# Side chains at a minibinder interface with a DUF503 protein

The target was a DUF503 domain-containing protein from Reinekea.

Target sequence: MGVHVRLVQIEMYLPQATSSSELQKALGALKRHCKSQHQLALAMEPFREQERGGFSLVVTGIDKPTVEHESDQLMSWLESNIAGQVLASNVTWL

Starting binder sequence: SSSAAALVRALKRRLRRARREGSKSPKVIIVLYAVGSRLLHVLKSGRSIPPDVLREAREVLRELRDFLRRYGPPGSDEVREFAREVERRLRQ

Predicted starting complex, target first:
Amino acid sequence: MGVHVRLVQIEMYLPQATSSSELQKALGALKRHCKSQHQLALAMEPFREQERGGFSLVVTGIDKPTVEHESDQLMSWLESNIAGQVLASNVTWL
Amino acid sequence: SSSAAALVRALKRRLRRARREGSKSPKVIIVLYAVGSRLLHVLKSGRSIPPDVLREAREVLRELRDFLRRYGPPGSDEVREFAREVERRLRQ
Repeated sequence: MGVHVRLVQIEMYLPQATSSSELQKALGALKRHCKSQHQLALAMEPFREQERGGFSLVVTGIDKPTVEHESDQLMSWLESNIAGQVLASNVTWL
Repeated sequence: SSSAAALVRALKRRLRRARREGSKSPKVIIVLYAVGSRLLHVLKSGRSIPPDVLREAREVLRELRDFLRRYGPPGSDEVREFAREVERRLRQ
């Protein structure tokens, strides 16, 4: 049984986040979601801009189709639950 | 369980590669953290784990914690929290 790892790298524009604390609050739902889903791991880059954040998400699983499905669901969840715009995304098998 | 054994093997393999190549890239760091977090979750699940797998899991998690502490990205709360959780588990 192997472990497949897919990396999703995202940069988001969050226009309602006018301070560092508001940016962290806006991404709070993402942090909680990742903690509730044991197949997900989140690492956030230090934010130097008030309205922009870059972060990496890793999806793990025992087979590639499942990991692909879960990464697609994650992207849909992000678009539905975080008030902002995805500026760039990159998906890689590791 | 077989999940724990597979995660130990994957983590050992990836950690050995990271050390051999000297790579500290963000991609390497987050993958190690992600696989380690999943292993830690399995260890916390309360399922019975063969003693030899548990010993290997504890060993590789210790090595991972040390690697991430040395090379982890600054300001990563997620990595710091993981390292603290590994410490708690290793004391048990």

All structures, and each swap's effect on binding, were computed rather than measured.

## Binder helices 2 and 4

The E78Y form of the binder was predicted to grip the target far less tightly than the starting design. E78, on binder helix 4, had rested against target L42. The mutant could not be placed reliably on the target, so a poor fit for the bulky ring was only an inference.

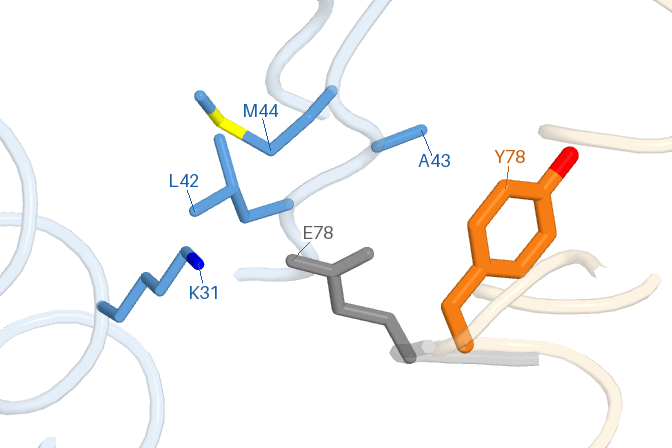
E78Y near target K31, L42, A43 and M44, with the old side chain gray, the new one orange and target residues blue. Throughout, dashed lines are the polar contacts of just the one model drawn; the text counts only contacts that most of the models share.

I30F with E78F, compared with the incumbent (the best design so far), was predicted to reduce affinity sharply. I30, on binder helix 2, had nestled against target A43, S56 and V58. No dependable binding arrangement emerged. The rings may have crowded the interface, but their effects could not be separated.

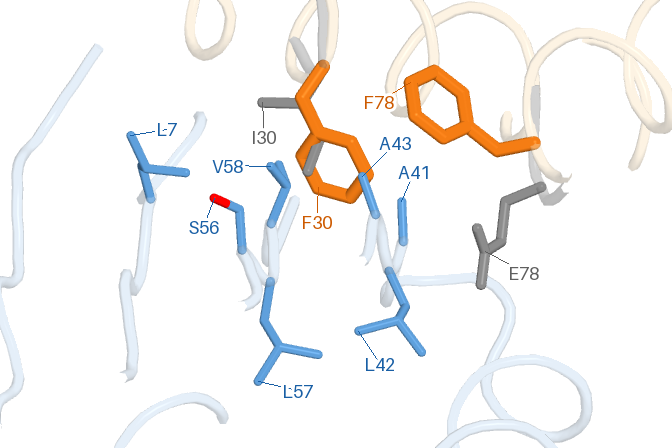
I30F and E78F laid onto the incumbent's pose, near target L7, L42, A43, S56 and V58.

The A6Y and Y33W swaps severely compromised predicted affinity. Binder A6, on helix 1, had grazed target M1 and V3, while binder Y33, on helix 2, had leaned on target A41. Both swaps added bulk, but the modelled complex was too uncertain to show whether either clashed.

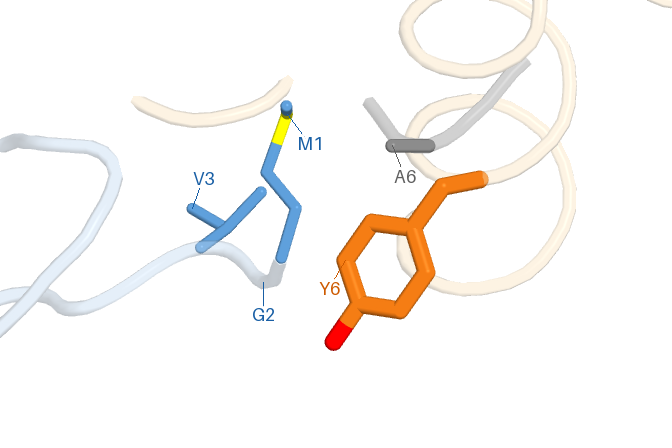
A6Y beside target M1, G2 and V3.

Taken together, Y33M and R38S appeared to disfavor binding in the model. R38, on binder helix 2, had lain against target Q39 and T60 and hydrogen-bonded to both the backbone and side chain of T60. Serine was probably too short to do the same, although the new contacts were unresolved and Y33M may have contributed.

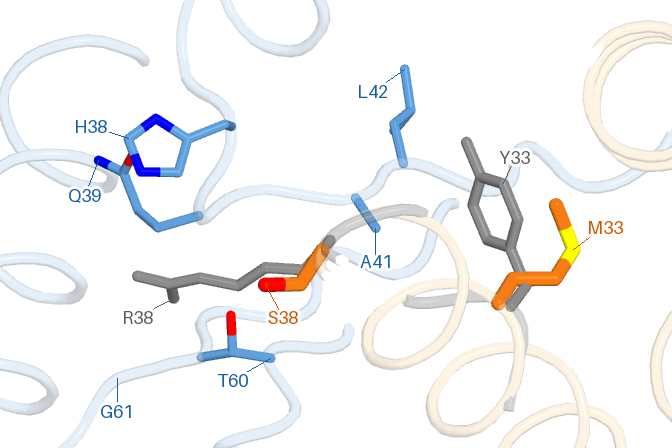
R38S and Y33M laid onto the incumbent's pose, near target Q39, A41 and T60.

The binder carrying Y33F and H41Q was expected to hold the target much more loosely. One swap removed the hydroxyl from the ring beside target A41, and the other replaced a helix 2 histidine that had touched target H38. Without a trustworthy structure, neither could be singled out.

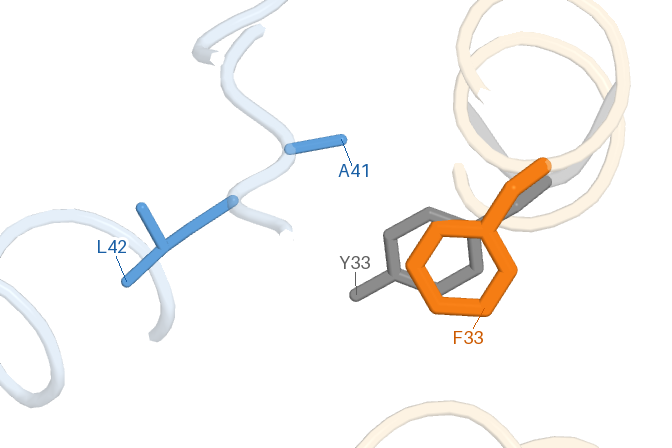
Y33F laid onto the incumbent's pose, beside target A41 and L42.

## Around the ends of the target chain

V35N, compared with the incumbent, was predicted to reduce affinity greatly. Binder V35, on helix 2, had only brushed target V5, and the mutant had no reliable placement, so contacts explained little. Asparagine, polar and a poor helix former, may have unsettled the binder itself.

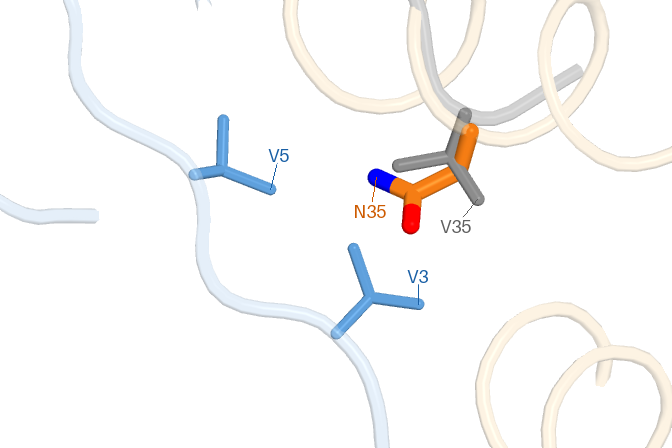
V35N beside target V3 and V5.

The A6I and Y33M swaps compromised predicted affinity. They put a branched side chain near target M1 and V3 and took the aromatic ring away from target A41. The new contacts were uncertain, leaving the cause open.

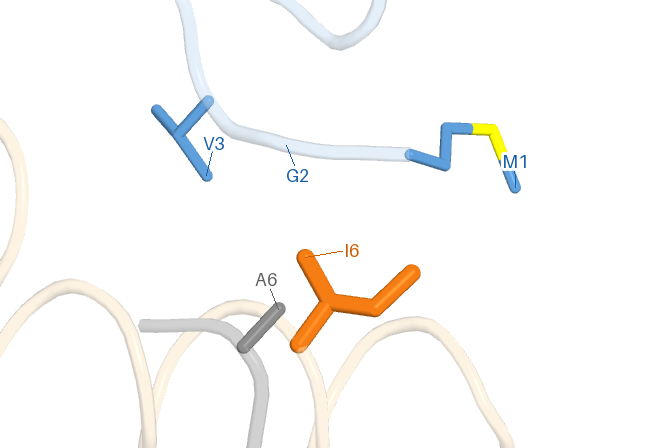
A6I beside target M1, G2 and V3.

As a pair, R9Y and V31M appeared to disfavor binding strongly in the model. Binder R9, on helix 1, had skimmed target M1, while binder V31, on helix 2, had sat against the hydrophobic target residues V5 and L94. No convincing complex formed, and the loss could not be assigned to either swap.

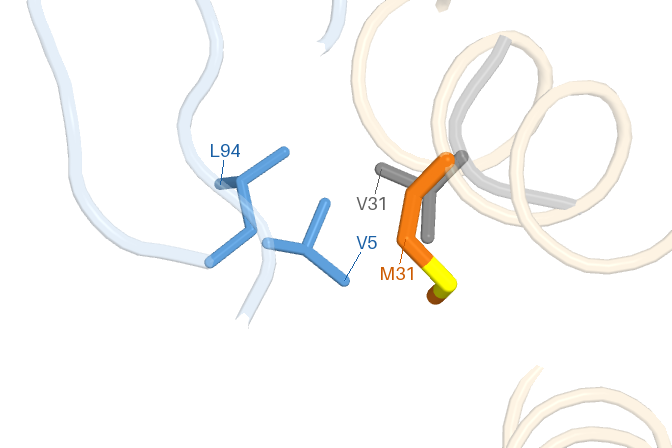
V31M laid onto the incumbent's pose, beside target V5 and L94.

The V31L form was predicted to grip the target far less tightly. Leucine kept the position facing target V5 and L94 hydrophobic, yet the binder's placement became uncertain. Leucine branches one carbon farther out than valine, which suggested that shape mattered here. The starting design remained the incumbent.

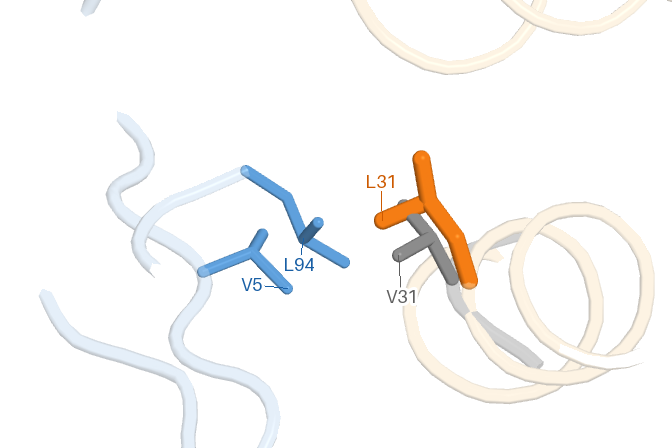
V31L beside target V5 and L94.

S3E, compared with the incumbent, was predicted to enhance affinity. Neither serine nor glutamate made a lasting target contact from this helix 1 position, so contacts did not explain the gain. A negative charge near a helix's N-terminus often stabilizes it, which may have applied here. This mutant became the incumbent.

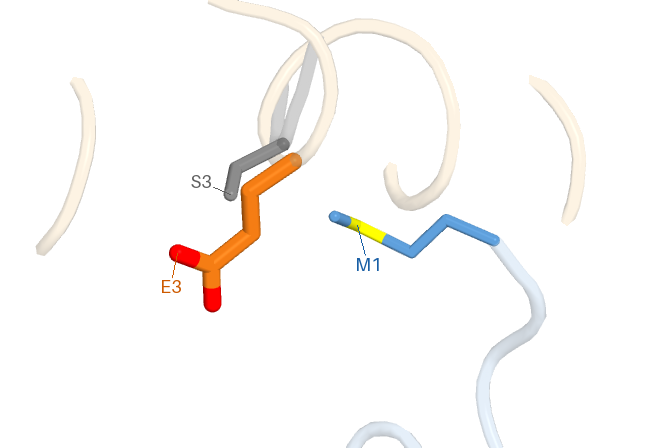
S3E near target M1.

## The target's strands and L94

The K27V and V31M swaps boosted predicted affinity. Binder K27, on helix 2, had touched target L7, whereas valine reached both L7 and L94. Binder M31 kept the contact with target L94 but lost that with V5.

Replacing a charged side chain with a nonpolar one plausibly suited this leucine patch, although neither swap was isolated. V31M had also appeared in a losing pair, a reminder that a double mutant says little about each member. Both swaps were carried forward with S3E.

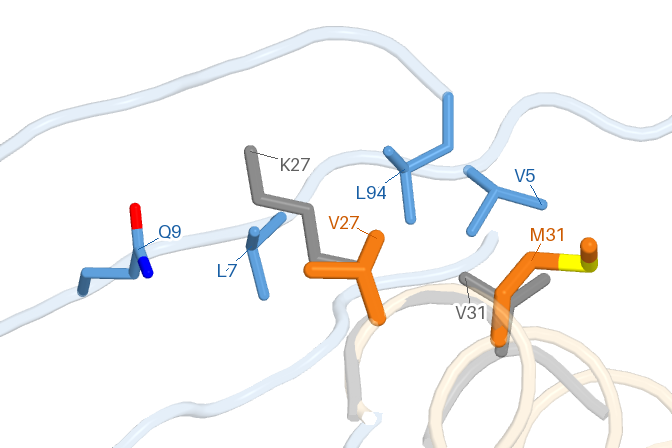
K27V and V31M near target V5, L7, Q9 and L94.

Together, S2Y and R38T appeared to disfavor modelled binding heavily. Binder S2, on helix 1, had made only glancing contact with target M1, while binder R38 had hydrogen-bonded to target T60. The mutant's placement was unresolved. Threonine, like serine, lacks arginine's reach, a plausible cause that could not be separated from the added tyrosine.

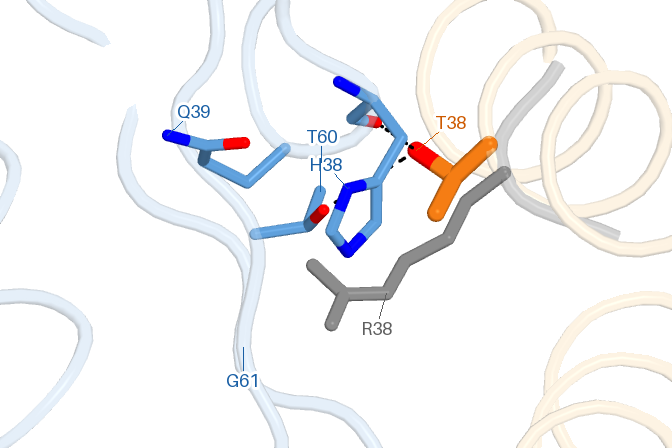
R38T near target H38, Q39, T60 and G61.

The M31L form was predicted to hold the target less tightly. Leucine still touched target L94, but binder R14 lost its contact with target V5, while binder S2 gained one with target M1. Leucine had now fared worse than both valine and methionine, perhaps because its forked tip shifted the neighboring packing. The incumbent kept M31.

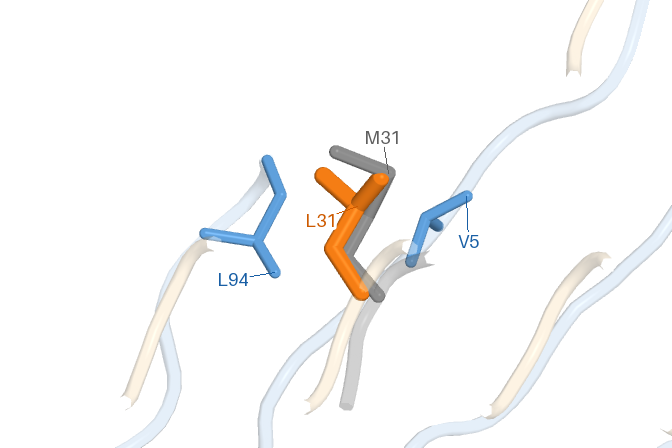
M31L beside target V5 and L94.

## Target V3 and the stretch from K31 to M44

A10L with Y33Q, compared with the incumbent, was predicted to leave affinity about the same. On binder helix 1, L10 touched target V3 as alanine had, while binder Q33 gave up the contact with target A41. Again binder S2 gained target M1 and binder R14 lost target V5. Either both swaps were tolerated or their effects cancelled, and neither was kept.

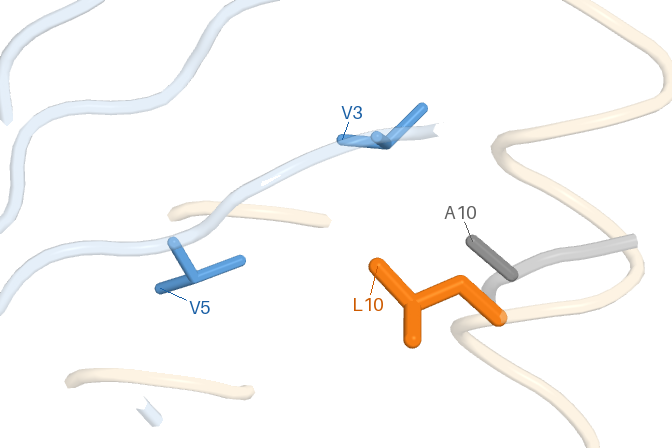
A10L beside target V3 and V5.

The E78F swap compromised predicted affinity. In the incumbent, binder E78 had only grazed target K31 and M44, whereas phenylalanine settled against target A43. An added hydrophobic contact was therefore not enough. Along with the tyrosine result, this suggested that the site preferred a flexible polar side chain to a ring, and the incumbent stood.

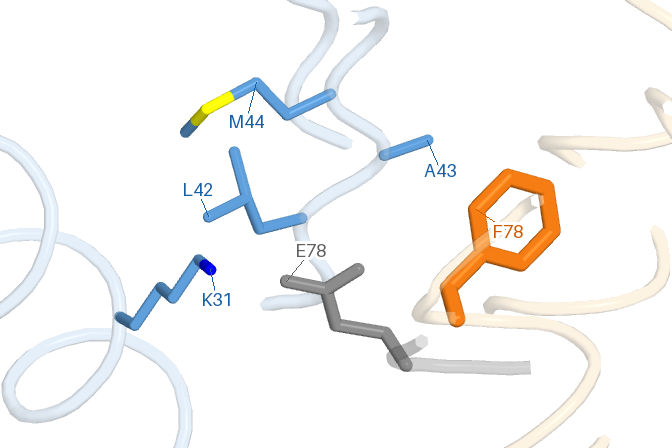
E78F near target K31, L42, A43 and M44.

Taken together, S37K and E78Q appeared to favor binding strongly in the model. Binder S37, on helix 2, had made no lasting target contact. Lysine hydrogen-bonded to the backbone of target C34, Q37 and L40 and lay against target H38. Binder Q78 replaced glutamate's glancing contacts with a hydrogen bond to the backbone of target L42. Elsewhere, binder E3 gained contact with target M1, and binder I30 with target A41.

Lysine's long, positively charged side chain probably suited the backbone carbonyls exposed where the target's helix gave way to a loop. Glutamine, unlike charged glutamate, can donate a hydrogen bond as well as accept one. Neither swap was tested alone, so they shared the credit, and both were kept.

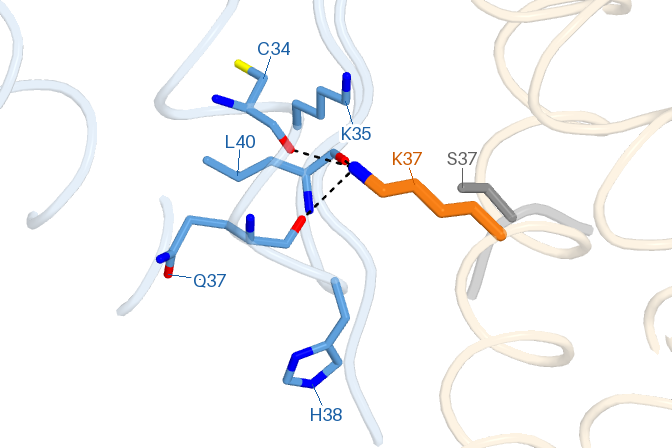
S37K near target C34, K35, Q37, H38 and L40.

## The interface as a whole

The best design overall carried S3E, K27V, V31M, S37K and E78Q, and was predicted to bind far better than the starting design.

Final binder sequence: SSEAAALVRALKRRLRRARREGSKSPVVIIMLYAVGKRLLHVLKSGRSIPPDVLREAREVLRELRDFLRRYGPPGSDQVREFAREVERRLRQ

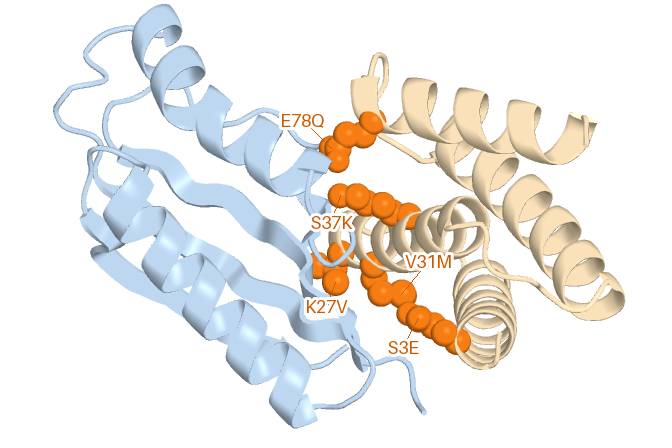
The final complex, with the target pale blue, the binder pale orange and side chains that differ from the start as orange spheres.

The predictions favored an interface carried by binder helix 2, with a nonpolar section and a polar one. In the first, binder V27 and M31 covered the target's L7 and L94 patch, while binder I30, Y33 and A34 met the surface formed by target A41 to A43 and V58. In the second, long hydrogen-bond donors fared best: binder K37 reached the target backbone around the helix end, and binder R38 held target T60, with binder H41 resting on target H38.

On one flank, the favored design placed polar Q78 against the backbone of target L42 and acidic E81 in a salt bridge with target K35. On the other, it had glutamate at binder position 3, nonpolar L7 and A10 against target V3, and R14 bonded to the backbone of target L94.

The predictions most clearly disfavored aromatic rings at binder position 78, leucine at 31 and asparagine at 35. On the weaker evidence of paired swaps, they also argued against shortening binder R38, replacing H41, or adding bulk at positions 2, 6 and 30.